Designing a nanobody against an SMI1 / KNR4 family protein

How can a binder grip a surface where negative charges lie among aromatic rings and exposed backbone? Carboxylates are costly to pull out of water without a polar partner, nonpolar side chains reward close packing, and glycines offer little except their peptide groups. This site on an SMI1 / KNR4 family (SUKH-1) protein from Pseudomonadota combines all three.

Target sequence: MEYHLTEGQLNGPAEVSAVDGLSTHLGVALPDSYIEFLKKHDGGEGFIRDSYIVFWKAEEIIDFNREYEVETYAPGIFLFASDGGGEGYGFDTEDAALPIVRIPFIGVERKYAISVASDIPDLFARLADRNEWPE

Starting nanobody: QLQLVETGGGLVKPGGSLRLSCVVSGFNIKFVLIAWVRQAPGKELEWVSSIEGSYGFAYYEDSVKGRFTISTDNAKNTLYLQMSSLKPEDTAVYYCARIRLGPDPSGYWGQGTQVTVSS

Backbone model:
Amino acid sequence: MEYHLTEGQLNGPAEVSAVDGLSTHLGVALPDSYIEFLKKHDGGEGFIRDSYIVFWKAEEIIDFNREYEVETYAPGIFLFASDGGGEGYGFDTEDAALPIVRIPFIGVERKYAISVASDIPDLFARLADRNEWPE
Amino acid sequence: QLQLVETGGGLVKPGGSLRLSCVVSGFNIKFVLIAWVRQAPGKELEWVSSIEGSYGFAYYEDSVKGRFTISTDNAKNTLYLQMSSLKPEDTAVYYCARIRLGPDPSGYWGQGTQVTVSS
């Protein structure tokens, strides 16, 4: 899958050790589509059509999740990106399908998470359709 | 051992400027949303501005847009608020906060710094 951002860019490949560190920290397998994304792009920022997104670097993701106290307030969510507007994207690891959810940073709790995509390619497709996320 | 220490407050005339600083220890501001909040005498706490430290996305309450600028120096683990065109209604104690709003309002707060805008 070839990924593209406008008014910004995706980084080059993540370090293998950083990707392995994420899987080890979580204790569960990351989605294959996300691993393949990281092998090509260690994060980046820009637009998918009208939607701004920041994919965090693999080496920083654990720090983001720790400092937002995600394990305490939204157990099972694993954040990997920001929309630049105070909302984060994460995987819901309590669902075996590992769907992507959107969740506010100021009220990080599972009950505020909204399922928005099935995987990384689907996230790009849905953002490209200019769909608004439900509140 | 989390600490947030605000400095830079003072007395200033309307139209003046001040720069507030918040030195943080015990957590890394690079990886969180961190905020300035204020409390005027006899009023409730009011959110002023927030910033995502890693990427610099800044958010402002409507009454301060264009007058206040929030920023970070991640190497110094320090948050700033540059205030200009100050008005008497900006008079308050300003706090640097990593706050969790919603049903769990716990968070980490500094001791505050007083800003007084008066002729």
């Amino acid at each position: 899958m070839e990924y593209h951002l406008t008014e910004g860019q995706l980084n080059g490949p993540a370090e293998v050790s950083a990707v392995d560190g994420l899987s080890t920290h979580l204790g569960v397998a990351l989605p294959d589509s996300y691993i393949e994304f990281l092998k090509k792009h260690d994060g980046g920022e820009g637009f998918i059509r009208d939607s701004y997104i920041v994919f965090w670097k693999a080496e920083e993701i654990i720090d983001f999740n720790r400092e937002y106290e995600v394990e305490t307030y939204a157990p099972g969510i694993f954040l990997f990106a920001s929309d630049g507007g105070g909302e984060g994207y994460g995987f819901d690891t309590e669902d075996a399908a590992l769907p992507i959810v959107r969740i506010p940073f100021i009220g990080v709790e599972r009950k505020y998470a909204i399922s928005v995509a099935s995987d990384i390619p689907d996230l790009f497709a849905r953002l490209a359709d200019r769909n608004e996320w439900p509140e | 051992q989390l600490q947030l220490v605000e400095t830079g407050g003072g007395l200033v005339k309307p139209g003046g400027s001040l720069r507030l600083s918040c030195v943080v220890s015990g957590f890394n501001i690079k990886f969180v949303l961190i905020a300035w909040v204020r409390q005027a005498p006899g009023k409730e706490l009011e959110w002023v501005s927030s910033i995502e430290g890693s990427y610099g996305f800044a958010y402002y309450e409507d009454s301060v847009k264009g007058r206040f600028t929030i920023s970070t120096d991640n190497a110094k683990n320090t948050l700033y608020l540059q205030m200009s065109s100050l008005k008497p209604e900006d008079t308050a104690v300003y706090y640097c906060a990593r706050i969790r709003l919603g049903p769990d309002p716990s968070g980490y707060w500094g001791q505050g710094t007083q800003v007084t805008v008066s002729s």

None of these binders has been made or assayed, and all structures and binding outcomes are computed. Residues are numbered sequentially along each chain, not by an antibody scheme. Every mutation is in the binder, whose recognition loops are CDR1, CDR2 and CDR3. Each variant is built on and compared with the baseline, the best design so far.

1. What happens with N28S/Y55D, in CDR1 and CDR2? Prediction: a large loss, so the starting design remains the baseline. There, binder N28 only grazes target E67, while Y55 rests against target V54 and W56. The variant has no reliable bound structure. Replacing a ring with a carboxylate beside nonpolar residues is a plausible cause, though the two mutations cannot be separated.

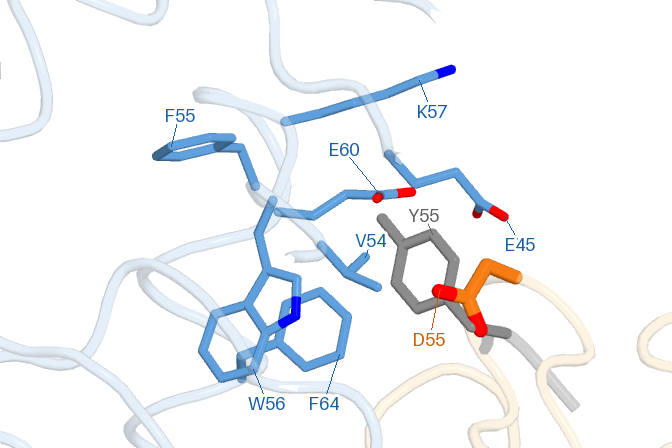
Y55D near target V54, W56 and E60, with the old side chain gray, the new one orange and target residues blue. Here and below, any dashes link polar atoms that lie close in one sampled model; the text goes by what most predictions agree on, which may be fewer bonds.

2. How does V32T/L33M fare in CDR1? Prediction: it ranks higher and becomes the baseline. Binder V32 lies against target E67; threonine, similar in shape but carrying a hydroxyl, keeps that contact, hydrogen bonds to the E67 backbone and also touches target Y68. Binder M33 retains leucine's packing with target Y68 and I106 and reaches F105, although the backbone hydrogen bond to Y68 goes. Elsewhere, binder N28 gains a backbone hydrogen bond to target E67. Both the hydroxyl and methionine's flexible reach may contribute.

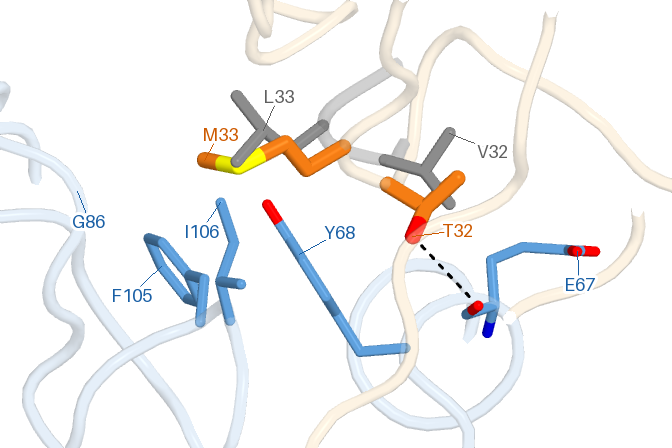
V32T/L33M beside target E67, Y68, F105 and I106.

3. What follows from T32S/E52L, in CDR1 and CDR2? Prediction: the variant ranks far lower and is dropped. In the baseline, binder T32 engages target E67 and Y68, and binder E52 hydrogen bonds to target S82 while touching F105. No dependable complex emerges. Serine lacks threonine's methyl group and a leucine side chain cannot hydrogen bond, so either could be responsible.

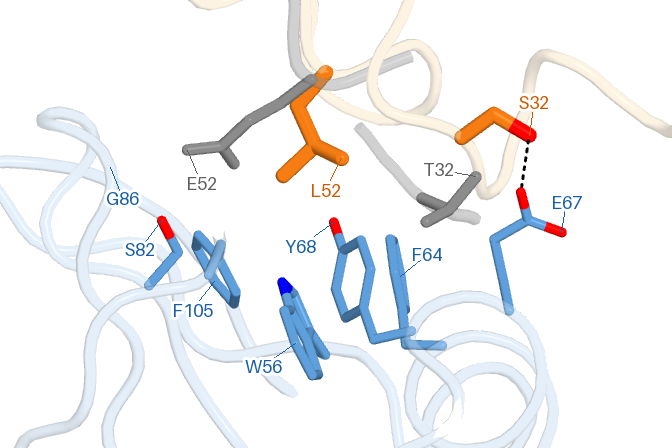
T32S/E52L among target E67, Y68, S82 and F105.

4. What does F57L/Y59Q do to CDR2? Prediction: a loss, and the baseline stands. Binder F57 spans target Y52, V54 and G84, whereas leucine reaches only Y52. Binder Y59 covers the target's G84 to G86 loop and hydrogen bonds to its backbone; glutamine touches and bonds to G85 alone. Flat rings probably cover this glycine-rich surface better than smaller side chains do.

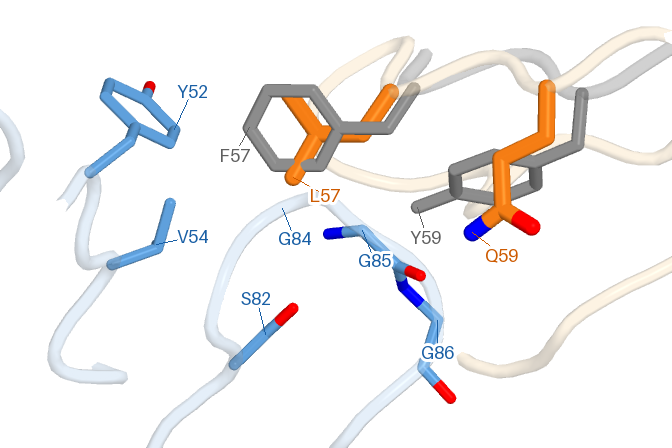
F57L/Y59Q with target Y52, V54 and G84 to G86.

5. How does F31I/L101F, in CDR1 and CDR3, compare? Prediction: modelled binding is greatly reduced, and neither mutation is kept. Binder F31 normally lies along target helix residues E60, D63, F64 and E67, while L101 just brushes target I106 and V108. The variant cannot be placed with confidence. Isoleucine may be too small to cover the helix, though the new ring at 101 could also interfere.

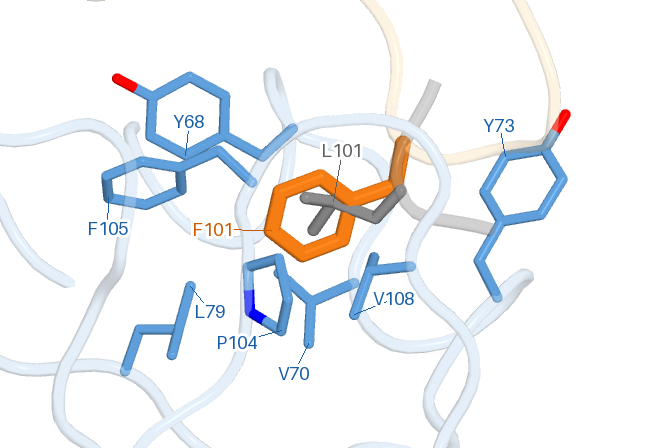
L101F near target Y68, V70, Y73 and F105.

6. What is the effect of I99Y/Y108H in CDR3? Prediction: about the same rank, so the baseline is retained. Tyrosine at 99 extends isoleucine's contact with target I106 to G86 and F105. Histidine at 108 gives up a faint contact with target E69. Meanwhile, binder M33 shifts from target I106 toward the glycine loop, and binder T32 loses its hydrogen bond. The new packing may simply offset what is lost.

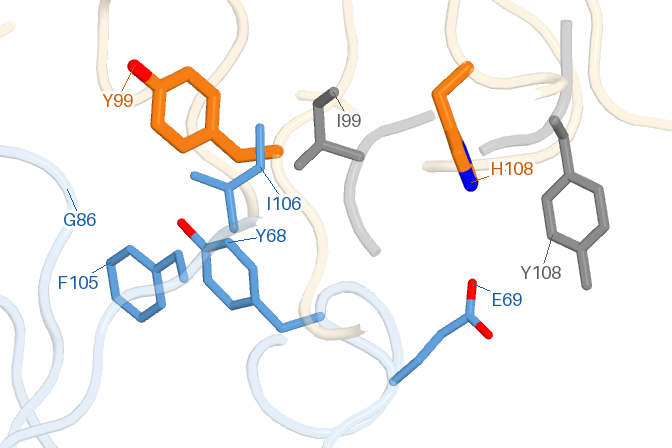
I99Y/Y108H with target E69, G86, F105 and I106.

7. Where does N28L/Y55F, in CDR1 and CDR2, rank? Prediction: far lower, and it is set aside. In the baseline, binder N28 hydrogen bonds through its backbone to target E67, and Y55 lies against target E45 and V54. In principle leucine could keep the backbone bond and phenylalanine the packing. With no trustworthy structure for the variant, the contacts leave this result unexplained.

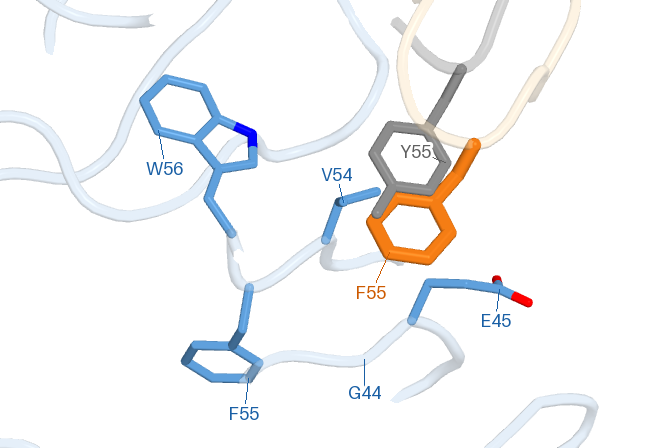
Y55F beside target E45, V54 and W56.

8. What comes of K30D/Y108I, in CDR1 and CDR3? Prediction: computed binding is reduced, leaving the baseline in place. Binder K30 forms a salt bridge with target E60; aspartate loses it and only skims target F64. Isoleucine at 108 lacks tyrosine's light touch on target E69. Binder Y55 picks up contacts, but N28 lets go of target E67. Reversing a charge beside an acidic helix is the likelier cost.

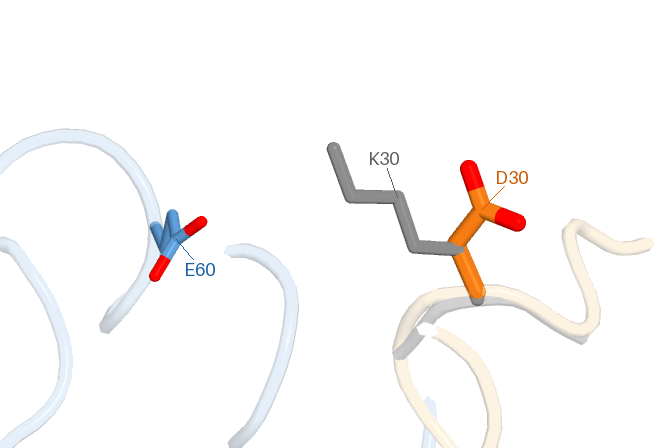
K30D and target E60.

9. How does CDR3 respond to R98K/L101Y? Prediction: a gain, and both mutations join the baseline. Lysine at 98 keeps arginine's salt bridge with target E69 and its hydrogen bond to the E67 backbone, but not the E67 salt bridge. Where binder L101 hardly meets the target, tyrosine lies against target G107 and E109 and hydrogen bonds to E109. A ring tipped with a hydrogen bond donor seems suited to this loop, although its effect is not isolated from that of R98K.

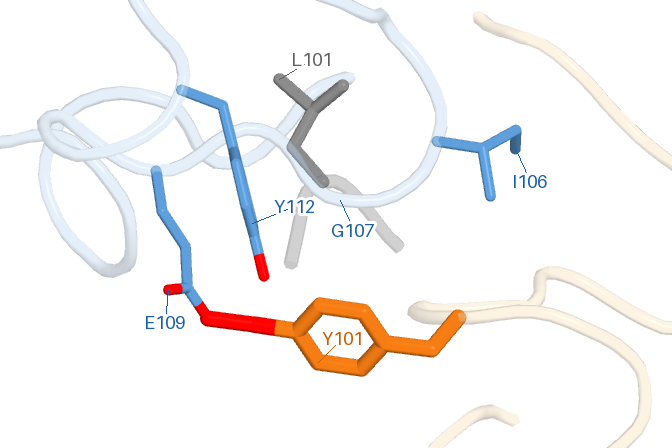
L101Y near target G107, E109 and Y112, with the old binder superposed on the new pose.

10. What about K98N/Y108D, also in CDR3? Prediction: a large loss, so neither is carried forward. Both baseline residues engage target E69, binder K98 through a salt bridge and binder Y108 now through a hydrogen bond. The variant finds no convincing placement. Removing a positive charge and adding a negative one here probably turns attraction into repulsion.

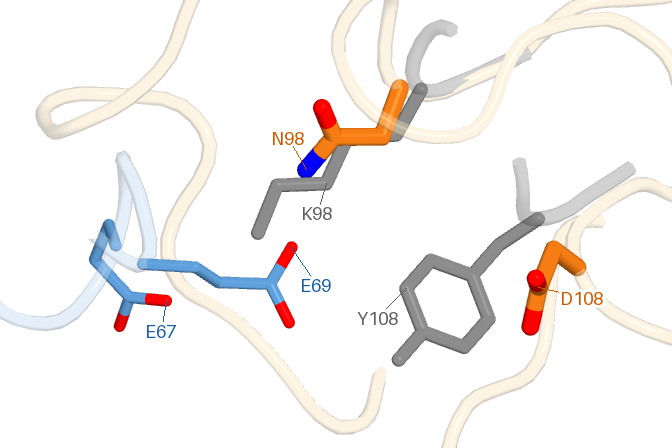
K98N/Y108D near target E67 and E69, with the variant superposed on the earlier design's pose.

11. What does N28D/M33F bring to CDR1? Prediction: it ranks far lower, and the baseline holds. Aspartate at 28 loses the backbone hydrogen bond to target E67. Phenylalanine at 33 keeps methionine's contacts with target F105 and I106 and adds Y68, yet binder T32 and E52 lose their hydrogen bonds. Charge repulsion, or a rigid ring displacing its neighbors, could outweigh the extra packing.

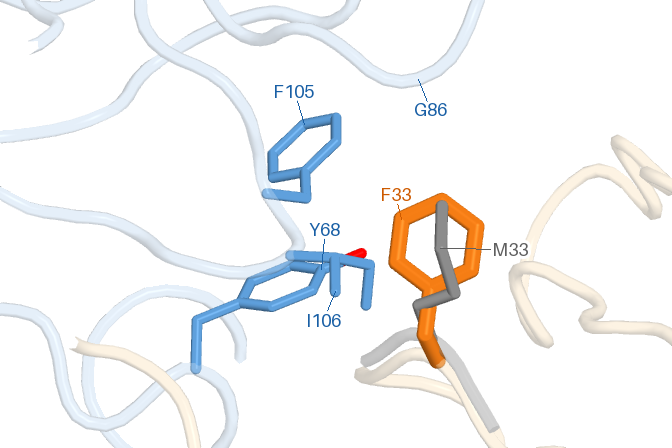
M33F among target Y68, G86, F105 and I106.

12. How does N28R/Y55F, in CDR1 and CDR2, turn out? Prediction: modelled binding is essentially unchanged, and the baseline stays. Arginine at 28 preserves the backbone bond to target E67 and adds a salt bridge with D63. Phenylalanine at 55 meets target E45 and V54 just as tyrosine does. Because Y55F is tolerated here, N28L becomes the stronger suspect in variant 7, although the baselines differ and arginine could be masking a cost.

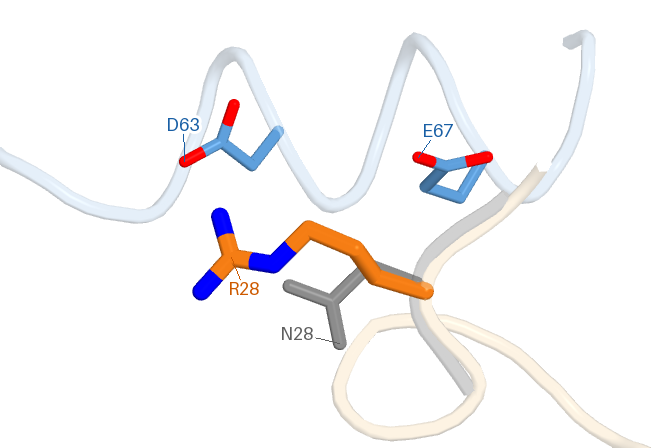
N28R with target D63 and E67.

13. What results from M33A/Y101L, in CDR1 and CDR3? Prediction: the variant ranks lower and is not adopted. Alanine at 33 touches target Y68 and bonds to it through the backbone, but misses methionine's partners F105 and I106. Leucine at 101 leaves target G107 and E109 for Y68, V70, Y73 and V108, and binder R100 loses its backbone bond with target G107. The new contacts apparently fail to repay the lost packing and hydrogen bonds.

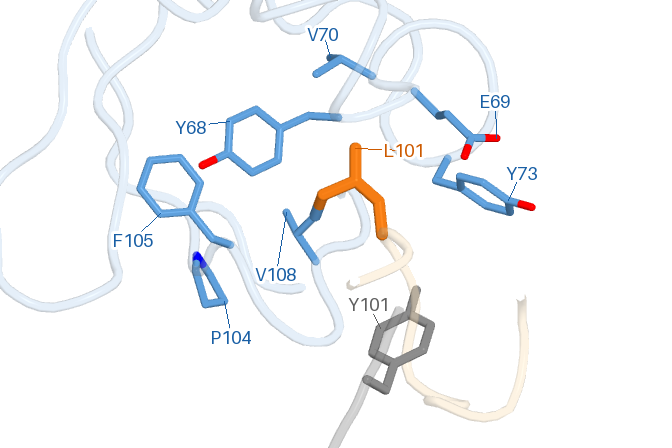
Y101L near target Y68, V70, Y73 and V108, with the old binder overlaid on the new pose.

14. What happens when N28R/F57T alters CDR1 and CDR2? Prediction: a large loss, and the baseline is kept. No reliable complex shows what becomes of binder N28's bond to target E67, or of the packing that F57 makes with target Y52, V54 and G84. Since N28R is tolerated in variant 12, losing the ring at 57 is the more probable cause, in line with variant 4.

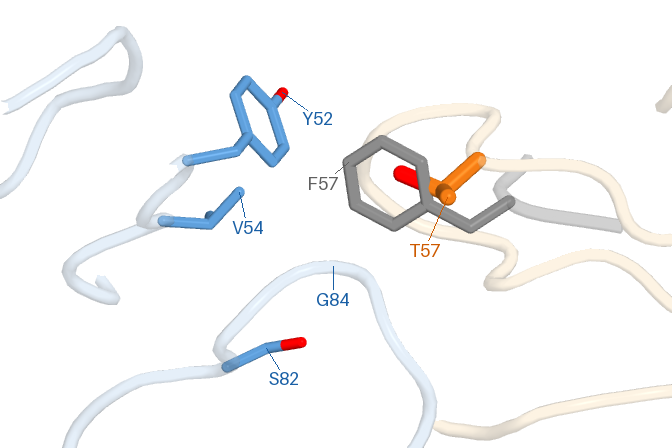
F57T beside target Y52, V54, S82 and G84.

15. Where does F31I/Y101F, in CDR1 and CDR3, land? Prediction: far below the baseline, so it is discarded. Isoleucine at 31 keeps target D63 and E67 but loses E60 and F64. Lacking a hydroxyl, binder F101 gives up target E109 and settles among nonpolar target residues including V70, L79 and F105. The binder shifts, breaking its K30 salt bridge and its N28 and T32 hydrogen bonds. Extensive burial of one ring seems unable to compensate. F31I also appears in variant 5, which makes it a suspect without isolating it.

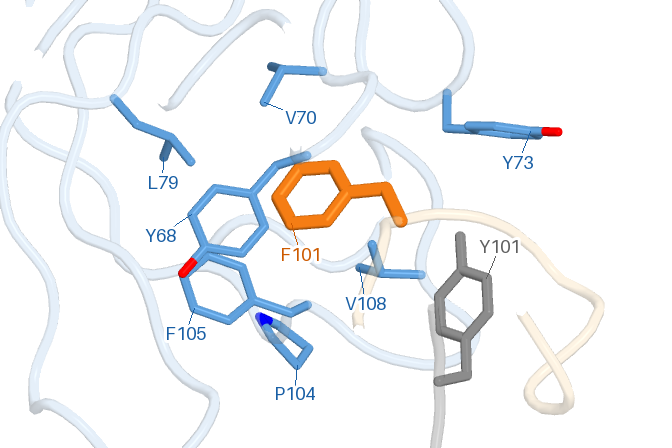
Y101F among target Y68, V70, Y73, L79 and F105, with the old binder overlaid on the new pose.

16. What does R100L/Y108F change in CDR3? Prediction: expected binding is reduced, and the baseline remains. Binder R100 rests on target Y73 and hydrogen bonds to the backbone of target G107 and V108; leucine merely brushes E69 and Y73. Phenylalanine at 108 cannot make tyrosine's hydrogen bond to target E69, and binder Y101 loses its bond to target E109. This part of the interface appears to depend on polar groups.

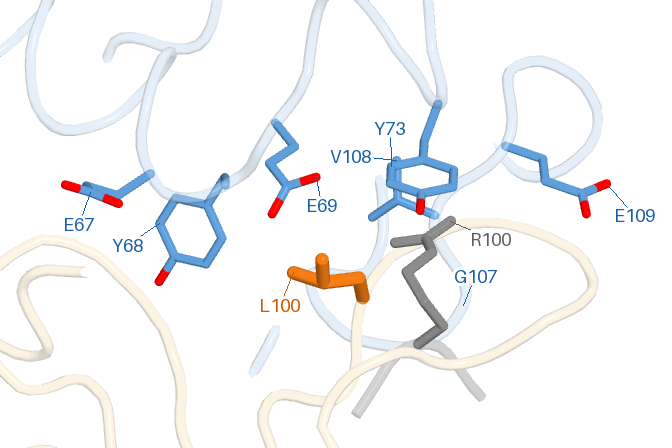
R100L with target E69, Y73, G107 and V108.

17. How does E52D/S54D fare in CDR2? Prediction: it ranks far lower and is left behind. In the baseline, binder E52 reaches target S82 and F105, and binder S54 sits against target F64. The variant's bound arrangement is uncertain. Aspartate at 52 may fall short of S82, while aspartate at 54 would press a charge against a nonpolar ring on an already acidic surface.

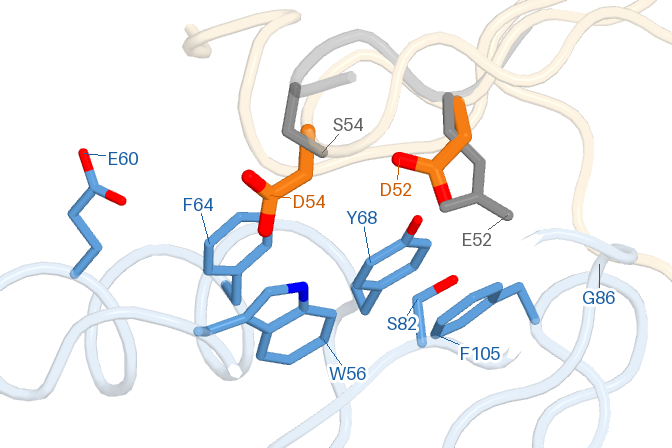
E52D/S54D near target F64, S82 and F105, with the variant overlaid on the earlier design's pose.

18. What is the outcome of T32S/R100G, in CDR1 and CDR3? Prediction: a large loss, with no change of baseline. Serine at 32 loses threonine's hydrogen bond and scarcely reaches target E67 and Y68. Glycine at 100 keeps none of arginine's contacts with target Y73, G107 and V108. Binder N28 and K98 also lose their hydrogen bonds to target E67, suggesting that the trimmed side chains help hold their neighbors in position.

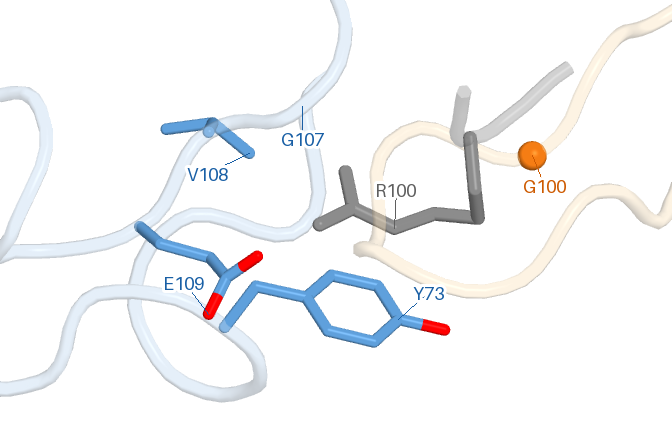
R100G beside target Y73, G107, V108 and E109.

The best design overall is variant 9, which carries V32T/L33M/R98K/L101Y. It ranks far higher than the start, and its interface is predicted with moderate confidence.

Final nanobody: QLQLVETGGGLVKPGGSLRLSCVVSGFNIKFTMIAWVRQAPGKELEWVSSIEGSYGFAYYEDSVKGRFTISTDNAKNTLYLQMSSLKPEDTAVYYCAKIRYGPDPSGYWGQGTQVTVSS

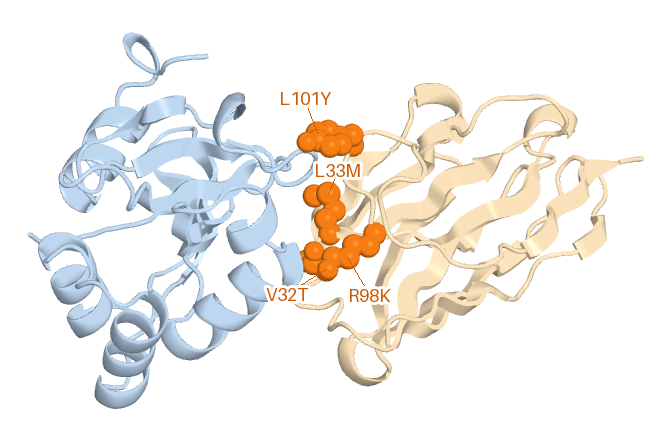
The final complex, with the target pale blue, the binder pale orange and side chains that differ from the start as orange spheres.

What does this target want from a binder? Because the mutations come in pairs, preferences at single positions are inferences. Along the target's acidic helix, the predictions favor a CDR1 with a positive charge at 30, a broad ring at 31 and threonine at 32, which both packs and hydrogen bonds. Asparagine suits binder position 28, and arginine appears tolerated. At 33, a long, flexible nonpolar side chain reaches target F105 and I106.

In CDR2, they favor glutamate at 52 to reach target S82, a small neutral residue at 54, and aromatic rings at 55, 57 and 59 across the target's strands and glycine loop. In CDR3, they favor lysine at 98 near target E69, arginine at 100 against target Y73 and nearby backbone, and tyrosine at 101 for target E109. Binder Y108 also bonds to target E69, though histidine appears tolerated in an earlier baseline.

The predictions disfavor adding aspartate against this acidic surface, shrinking the binder's rings at 31 and 57, and trading CDR3 hydrogen bonds for nonpolar packing. New contacts look most useful when the surrounding ones survive.